# Fitting an antibody to a DUF4333 protein

An aspartate sits in a short loop between two strands of our target, a DUF4333 domain-containing protein from Streptomyces. Its negative charge lies beside a patch of nonpolar side chains, so an antibody Fv meets two kinds of chemistry at one site. Every structure here, and every gain, loss or tie, is computed rather than measured.

Target: MPKSFSSLASWSLAAAAAAALLVGCSSEAKLAKDEVANSVAEKLAAQTGQPKPDVTCPEDLAGKVGTSLRCKLTATDGTSFGVTVKVTSVEGSTIHYDIKVDETAS

Starting Fv: VH: QVQLVQSGAEVKKPGASVKVSCKASGYNFTLYFMHWVRQAPGQGLEWMGRIYFQSGDTKYAPRLQDRVTMTRDTSTSTVYMELSSLRSEDTAVYYCARAGFTGIDYWGQGTTVTVSS VL: DVVMTQSPLSLPVTLGQPASISCKSSQSLVTDTGKNHLNWFQQRPGQSPRRLIYWASNRDSGVPDRFSGSGSGTDFTLKISRVEAEDVGVYYCMQDRHRPYTFGQGTRLEIK

The two are predicted to dock like this:
């Protein structure tokens, strides 16, 4: 599929959060940082057909539309890519979000 | 099915340059690198560098960085490795190798480059 | 550069018997996420290398379960539980934790 590589260079997957999590200090839906990282990794694995990559996120994803979170995807060679996670909708306890991987390494 | 098809064998004189191509097909190139690794006759493997296909970003082995250039052509899904100022010790089989999240997972068939006077 | 040291360099094995190859790195290959960036490749006579193991112990797709990898940090082992005729070739460990990436010198496996 020689022409398909351009789709990720331009960004572009929305991923739905599968879980509503209650954090003891929050009255709103949140997704724990490890769950966000795992969800991003699972989506990237599914899209690319590869095993789950290393993804880390610095904090929980608040369930508020427009909230943005910068996670890190680390390639095998230590090269890092920024990953923007942006909440697009909240339906009850379910958080939906887009995932965009930077085109260039950080 | 994944394919990495490399250009044919090359014979060069010392001081010349060689440009080896690697045409990729059969997979989604998103978040894949292309590496170049060479193997001198009867010897082990030496990593030369890699290019990130989507952006063209490169990292080279320090020993070779002054002589190696990697480029890609997104319209033909082809990666190139050019090695300049060739010496007899550059005689080797040159492999392109795809790398995903878990590292190098698929190798081209190899291109024999012979440098002789 | 990280030096990768394999032993033995020559490994004659009787068909059906186990084989074990050691690989030691001069620096730790562990990442912040706990993964060991150690790979094993097989190169059959006249062929390109083929990946067997990634992240020290994960068998690549299509690799027979008689191949297993283990180890962490700086000490790694590839085992073949029952050697078959098709296993003849050179086995390389490779680290991709620290640039430049480096390979062991190879272990030539032969049937005796």
């Amino acid at each position: 599929m020689p022409k398909s590589f351009s789709s990720l260079a331009s960004w572009s997957l929305a991923a739905a959060a599968a879980a509503a999590l209650l954090v003891g200090c929050s009255s709103e839906a949140k997704l724990a940082k490890d769950e966000v990282a795992n969800s991003v990794a699972e989506k990237l694995a599914a899209q690319t057909g590869q095993p789950k990559p290393d993804v880390t996120c610095p904090e929980d994803l608040a369930g508020k539309v427009g909230t943005s979170l910068r996670c890190k995807l680390t390639a095998t060679d230590g090269t890092s890519f920024g990953v923007t996670v942006k909440v697009t909708s909240v339906e009850g306890s379910t958080i939906h979000y887009d995932i965009k991987v930077d085109e260039t390494a950080s | 099915q994944v394919q990495l098809v490399q250009s044919g064998a090359e014979v060069k004189k010392p001081g010349a340059s060689v440009k080896v191509s690697c045409k990729a097909s059969g997979y989604n190139f998103t978040l894949y690198f292309m590496h170049w690794v060479r193997q001198a006759p009867g010897q082990g493997l030496e990593w030369m560098g890699r290019i990130y296909f989507q952006s063209g970003d490169t990292k080279y082995a320090p020993r070779l960085q002054d002589r190696v250039t990697m480029t890609r052509d997104t319209s033909t899904s082809t990666v190139y490795m050019e090695l300049s100022s060739l010496r007899s010790e550059d005689t080797a089989v040159y492999y392109c190798a795809r790398a995903g999240f878990t590292g190098i997972d698929y190798w081209g068939q190899g291109t024999t480059v012979t440098v002789s006077s | 550069d990280v030096v990768m040291t394999q032993s033995p360099l020559s490994l004659p094995v009787t068909l059906g018997q186990p084989a074990s190859i050691s690989c030691k790195s001069s620096q730790s290959l562990v990442t912040d996420t706990g993964k060991n960036h150690l790979n094993w490749f097989q190169q059959r006579p006249g062929q390109s290398p083929r990946r067997l193991i990634y992240w020290a112990s994960n068998r690549d797709s299509g690799v027979p379960d008689r191949f297993s990898g283990s180890g962490s940090g700086t000490d790694f082992t590839l085992k073949i539980s029952r050697v078959e005729a098709e296993d003849v070739g050179v086995y390389y460990c490779m680290q991709d934790r620290h640039r430049p990436y480096t390979f062991g010198q190879g272990t030539r496996l032969e049937i005796k």

Numbering is sequential along each chain. Antibody residues carry VH or VL, and all others belong to the target.

That aspartate, Asp77, starts out in salt bridges with VH Arg50 and VL Arg99. Nearby, VH Phe33 rests on Ala75, Thr79 and Phe81, while VH Phe101 covers a patch including Pro53 and Leu73. Each round mutates the incumbent, the best design so far.

## Round 1

Problem: How is VH Y52I/T102V expected to compare with the start?

Solution: Binding likely improves, and this becomes the incumbent. VH Ile52 gives up the tyrosine's contact with Phe81 and only grazes Thr79. VH Val102 stays on Pro51, trading a hydroxyl for a methyl that may better suit the nonpolar ring. The pose also shifts, bringing VH Leu31 onto Val101, so neither mutation earns sole credit.

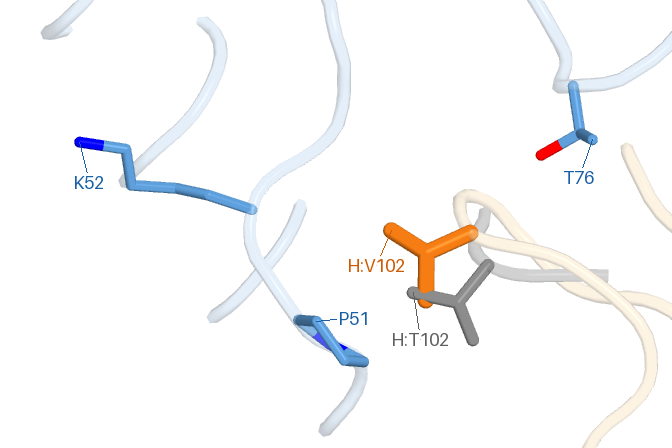
VH T102V near Pro51, Lys52 and Thr76, with the old side chain gray, the new one orange and target residues blue. Each close-up shows one of several predicted models, with close polar atoms joined by dashes; a bond that most other predictions lack is treated as absent in the text.

## Round 2

Problem: VH G100S/V102I would impair recognition. True?

Solution: True, recognition is predicted to suffer, and the incumbent stays. VH Ser100 leans on Gln50, and VH Ile102 keeps the Pro51 contact. Between them, VH Phe101 gains Ala75 but loses Leu44 and Thr48. Replacing a flexible glycine may alter how the loop presents that ring.

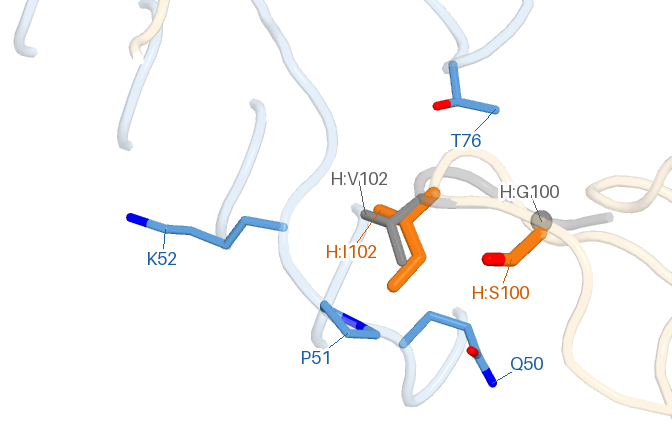
VH G100S/V102I with Gln50, Pro51, Lys52 and Thr76.

## Round 3

Problem: Does the antibody attach better after VH N28F/I52F?

Solution: No, it is predicted to attach less well, and both mutations are dropped. VH Phe52 reaches Phe81, but VH Phe28 loses the asparagine's contact with Phe5 and finds no steady replacement. A new aromatic contact does not guarantee a net gain.

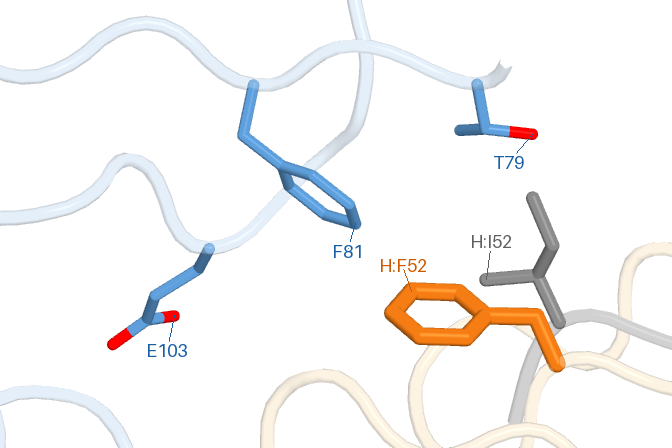
VH I52F with Thr79, Phe81 and Glu103.

## Round 4

Problem: What is the expected outcome of VH I52L/V102T?

Solution: Binding is likely comparable, so the incumbent stands. VH Leu52 meets Phe81, and VH Thr102 still touches Pro51. In a shifted pose, VH Gln54 and VL Arg99 gain hydrogen bonds while VH Phe33 leaves Asp77 and Thr79. These changes may roughly cancel.

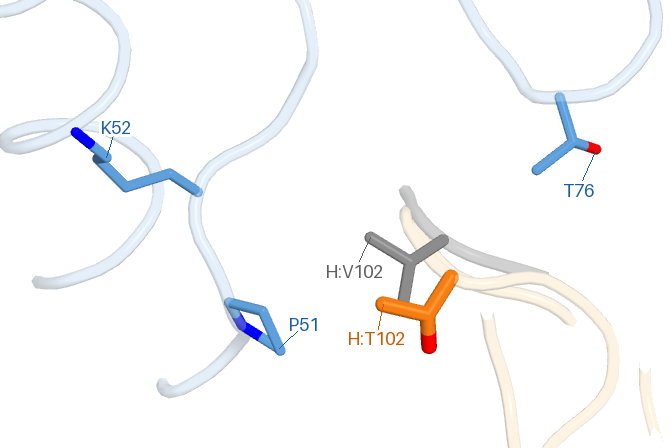
VH V102T with Pro51, Lys52 and Thr76.

## Round 5

Problem: VH Y32F/F33A would impair recognition. Is that so?

Solution: Yes, predicted recognition weakens, and neither mutation is kept. Without a hydroxyl, VH Phe32 touches Gln50 but loses the hydrogen bond to it. VH Ala33 gives up the ring's contacts with Ala75, Asp77, Thr79 and Phe81, presumably because a methyl cannot span that surface. Either loss could matter.

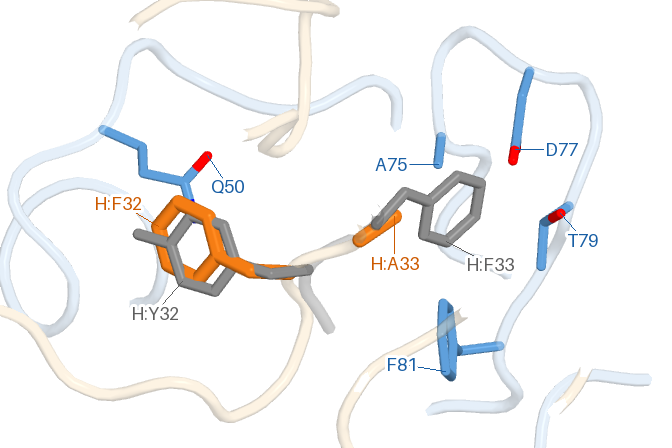
VH Y32F/F33A with Gln50, Ala75, Asp77, Thr79 and Phe81.

## Round 6

Problem: Does VH L31E/G103H make the antibody attach better?

Solution: No, predicted attachment is far worse, and the incumbent remains. VH Leu31 had nestled among Trp11, Leu73, Phe81 and Val101, and the VH Gly103 backbone had hydrogen-bonded to Thr76. Charge in that oily patch or bulk at the glycine could be disruptive, but the variant cannot be placed reliably enough to tell.

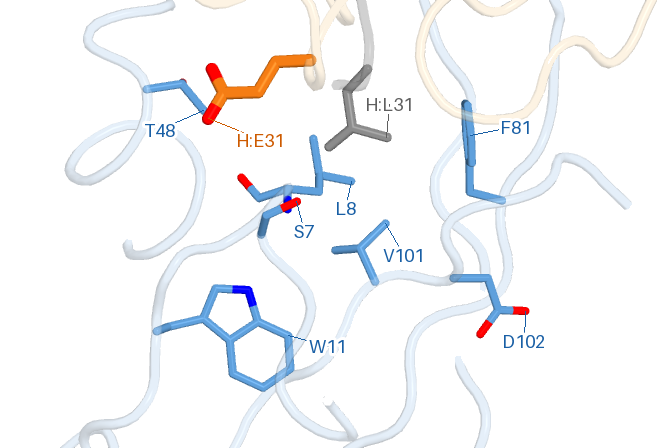
VH L31E with target residues including Trp11, Phe81 and Val101.

## Round 7

Problem: How should VL W55E/Y101N compare with the incumbent?

Solution: Binding is likely similar, and the pair is not adopted. VL Trp55 had only brushed Lys52, while VL Tyr101 lay against Asp77. Neither replacement holds a steady contact. The pose shifts, and new hydrogen bonds from VL Lys35 to the Lys52 backbone and from VL Asp96 to Thr76 may compensate.

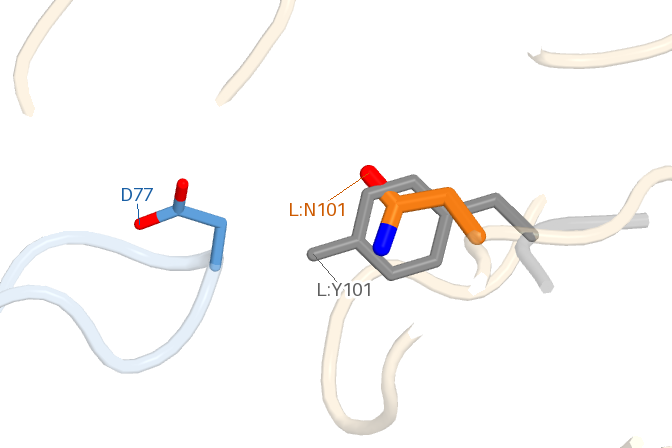
VL Y101N with Asp77.

## Round 8

Problem: VH Y27L/VL Y101H would impair recognition. True?

Solution: Not true: recognition is predicted to improve, and both mutations join the incumbent. VL His101 keeps a ring against Asp77, while VH Leu27 loses the tyrosine's contact with Phe5. As the pose shifts, VH Phe29 meets Thr48, VH Gln54 meets Glu103 and VH Tyr32 leaves Gln50. Neither mutated residue gains a partner, so the benefit may come from this resettling.

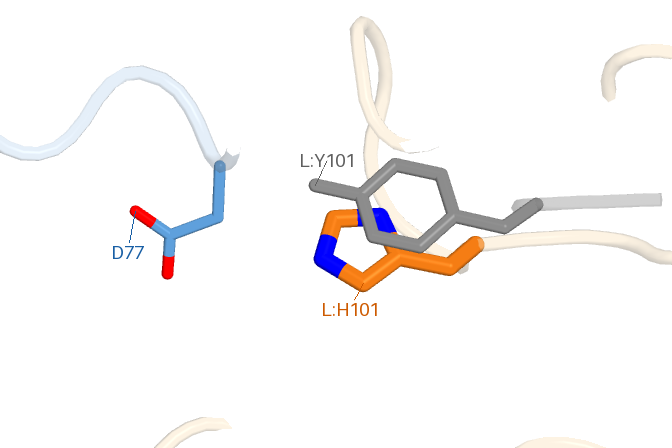
VL Y101H with Asp77.

## Round 9

Problem: Is attachment better after VL H37S/W55E?

Solution: No, it is predicted to be much weaker, and the incumbent holds. VL His37 had pressed against Thr76 and hydrogen-bonded to its backbone, whereas the shorter serine hardly reaches it. VL Glu55 loses only glancing contacts. Since VL W55E was tolerated in round 7, the histidine is the likelier loss, although the backgrounds differ.

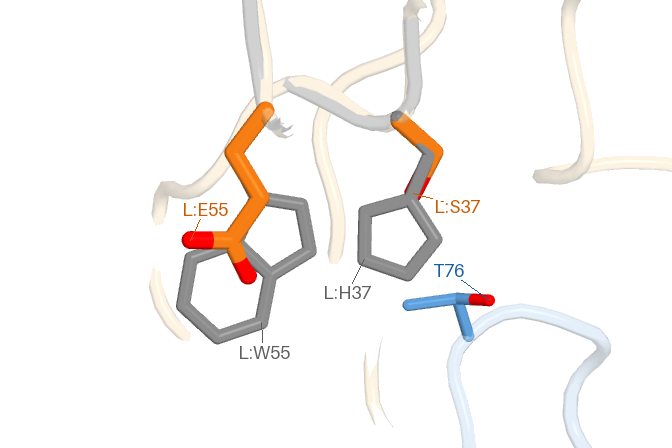
VL H37S/W55E with Thr76, the old binder overlaid on the new pose.

## Round 10

Problem: What should we expect from VH F33Y/VL R99H?

Solution: Binding is likely impaired, so both are set aside. VH Tyr33 adds a hydrogen bond to Asp77 but leaves Thr79. VL His99 loses the arginine's salt bridge to Asp77 and its hydrogen bond to that residue's backbone. The new hydroxyl apparently does not make up for these losses.

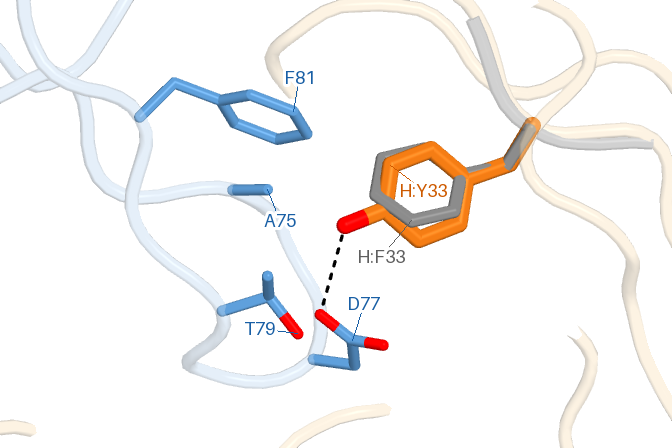
VH F33Y with Ala75, Asp77, Thr79 and Phe81, the old binder overlaid on the new pose.

## Round 11

Problem: VH V102I/VL R99S would impair recognition. Is that so?

Solution: No, predicted recognition improves, giving a new incumbent. The longer VH Ile102 spans Pro51 and Pro53. VL Ser99 scarcely reaches Asp77, but VH Lys59 takes over the salt bridge and backbone hydrogen bond, perhaps using space the arginine vacates. VH V102I also appeared in round 2's losing pair, so a pair's result is no verdict on either member.

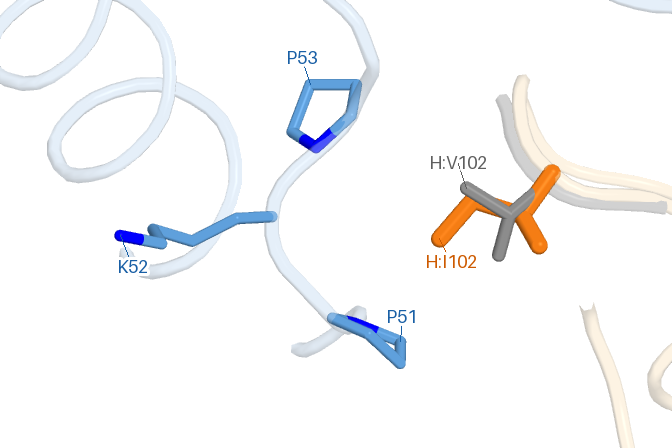
VH V102I with Pro51, Lys52 and Pro53, the old binder overlaid on the new pose.

## Round 12

Problem: Does the antibody hold on better with VH T30F/VL H37V?

Solution: No, its predicted hold is far weaker, and the pair is dropped. VH Phe30 trades the threonine's Trp11 contact for Val101 and Glu103, and the shifted pose takes VH Phe29 and VH Leu31 off Leu13. VL Val37 still touches Thr76 but lacks histidine's polar ring. Either change could be costly.

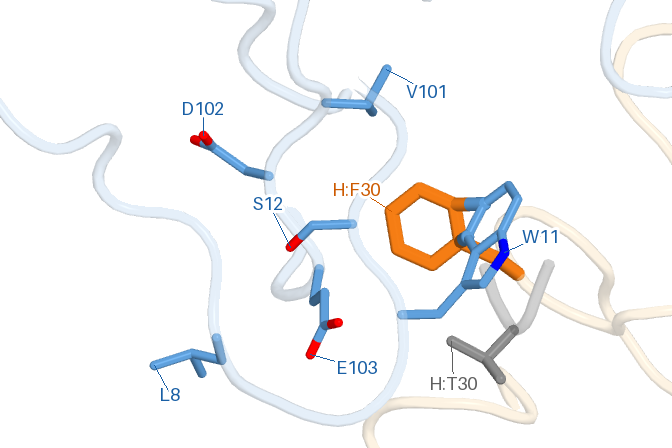
VH T30F with target residues including Trp11, Val101 and Glu103.

## Round 13

Problem: How is VH F29W/VL T33V expected to fare?

Solution: Binding is likely much impaired, so the incumbent stays. VH Trp29 loses the phenylalanine's contacts with Leu13 and Thr48, perhaps because the larger ring does not fit. VL Val33 touches Asp54 but has no hydroxyl to keep the hydrogen bond. VH Lys59 also loses part of its contact with Asp77.

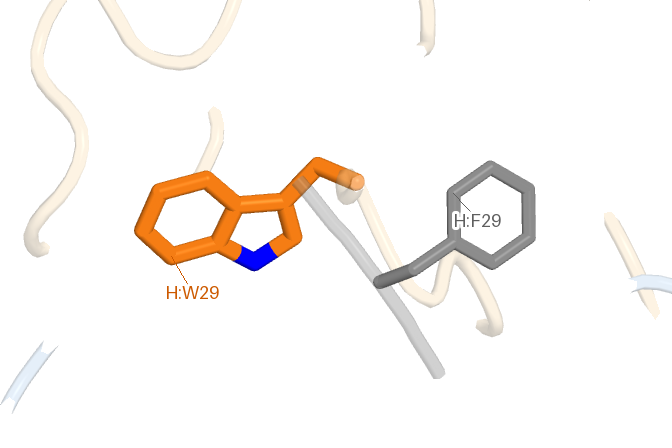
VH F29W, the old binder overlaid on the new pose, with no target residue near enough to draw.

## Round 14

Problem: VH L31D/F33N would impair recognition. True?

Solution: True, predicted recognition falls sharply, and neither mutation is kept. VH Leu31 had covered Leu13, Phe81 and Val101, and VH Phe33 had covered Ala75, Thr79 and Phe81. Their polar replacements make no lasting contact, plausibly because this largely nonpolar surface offers little in exchange for shedding water. VH Arg50 also loses its bonds to Asp77 and Thr79.

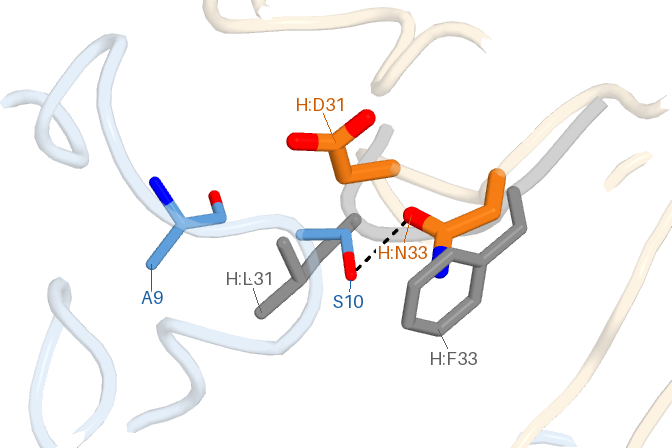
VH L31D/F33N with Ala9 and Ser10, the old binder overlaid on the new pose.

## Round 15

Problem: Does VH L31F/I102N improve attachment?

Solution: No, modelled attachment is far poorer, and the incumbent stands. VH Phe31 lies against Trp11 and Thr48 instead of the leucine's patch, while polar VH Asn102 keeps Pro51 but loses Pro53. The pose shifts, and VH Phe29 and VH Phe101 both leave Leu13. Shape may matter as well as hydrophobicity at VH position 31.

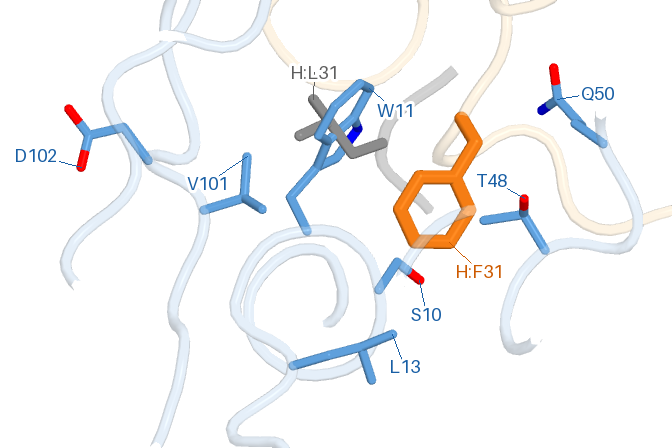
VH L31F with target residues including Trp11, Leu13, Thr48 and Val101.

## Round 16

Problem: What is the expected outcome of VH N28F/VL S99K?

Solution: Binding is likely far weaker, and the pair is dropped. VH Phe28 only skims Trp11, as the asparagine did. VL Lys99 forms a salt bridge with Asp77, but VH Lys59 loses its own, along with its hydrogen bond. The lysines may compete for one partner, though this exchange hardly explains so large a drop.

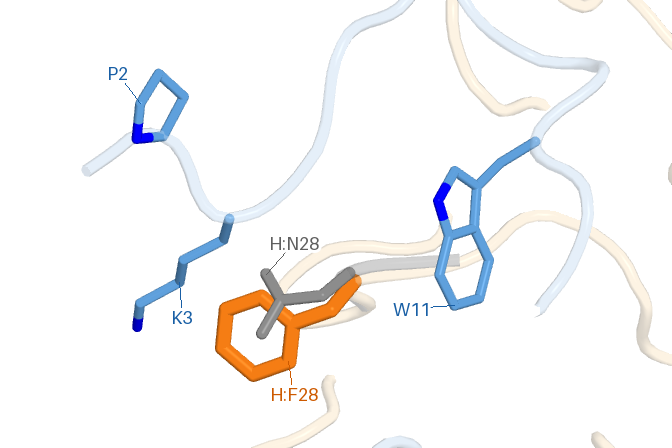
VH N28F with Pro2, Lys3 and Trp11.

## What this target wants

The best design overall comes from round 11. It carries VH Y27L/Y52I/T102I and VL R99S/Y101H, has a confidently modelled interface, and is predicted to bind far better than the start.

Final Fv: VH: QVQLVQSGAEVKKPGASVKVSCKASGLNFTLYFMHWVRQAPGQGLEWMGRIIFQSGDTKYAPRLQDRVTMTRDTSTSTVYMELSSLRSEDTAVYYCARAGFIGIDYWGQGTTVTVSS VL: DVVMTQSPLSLPVTLGQPASISCKSSQSLVTDTGKNHLNWFQQRPGQSPRRLIYWASNRDSGVPDRFSGSGSGTDFTLKISRVEAEDVGVYYCMQDRHSPHTFGQGTRLEIK

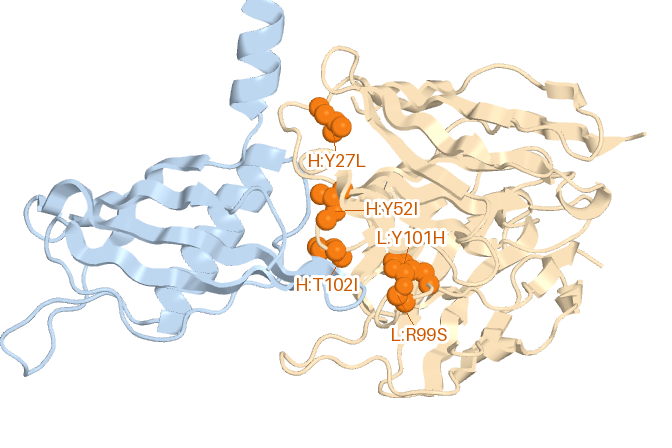
The final complex, with the target pale blue, the binder pale orange and side chains that differ from the start as orange spheres.

The predictions favor a closely fitted hydrophobic surface on VH. That means VH Phe29, VH Leu31, VH Phe33 and VH Phe101 over the region around Leu13, Leu73 and Phe81, with a branched nonpolar residue such as VH Ile102 against Pro51 and Pro53.

Beside it, they favor well-placed polar partners. Asp77 takes salt bridges from VH Arg50 and VH Lys59 and a hydrogen bond from VL His101, with a small residue at VL position 99 apparently leaving room. VL His37 sits against Thr76, and VL Thr33 offers its hydroxyl to Asp54.

Because the mutations come in pairs, rules for single positions remain inferences. Still, the predictions argue against charge at VH position 31, small side chains at VH position 33, bulkier aromatics at VH positions 28 to 31, replacing VL His37 or the glycines at VH positions 100 and 103, and crowding another positive charge around Asp77.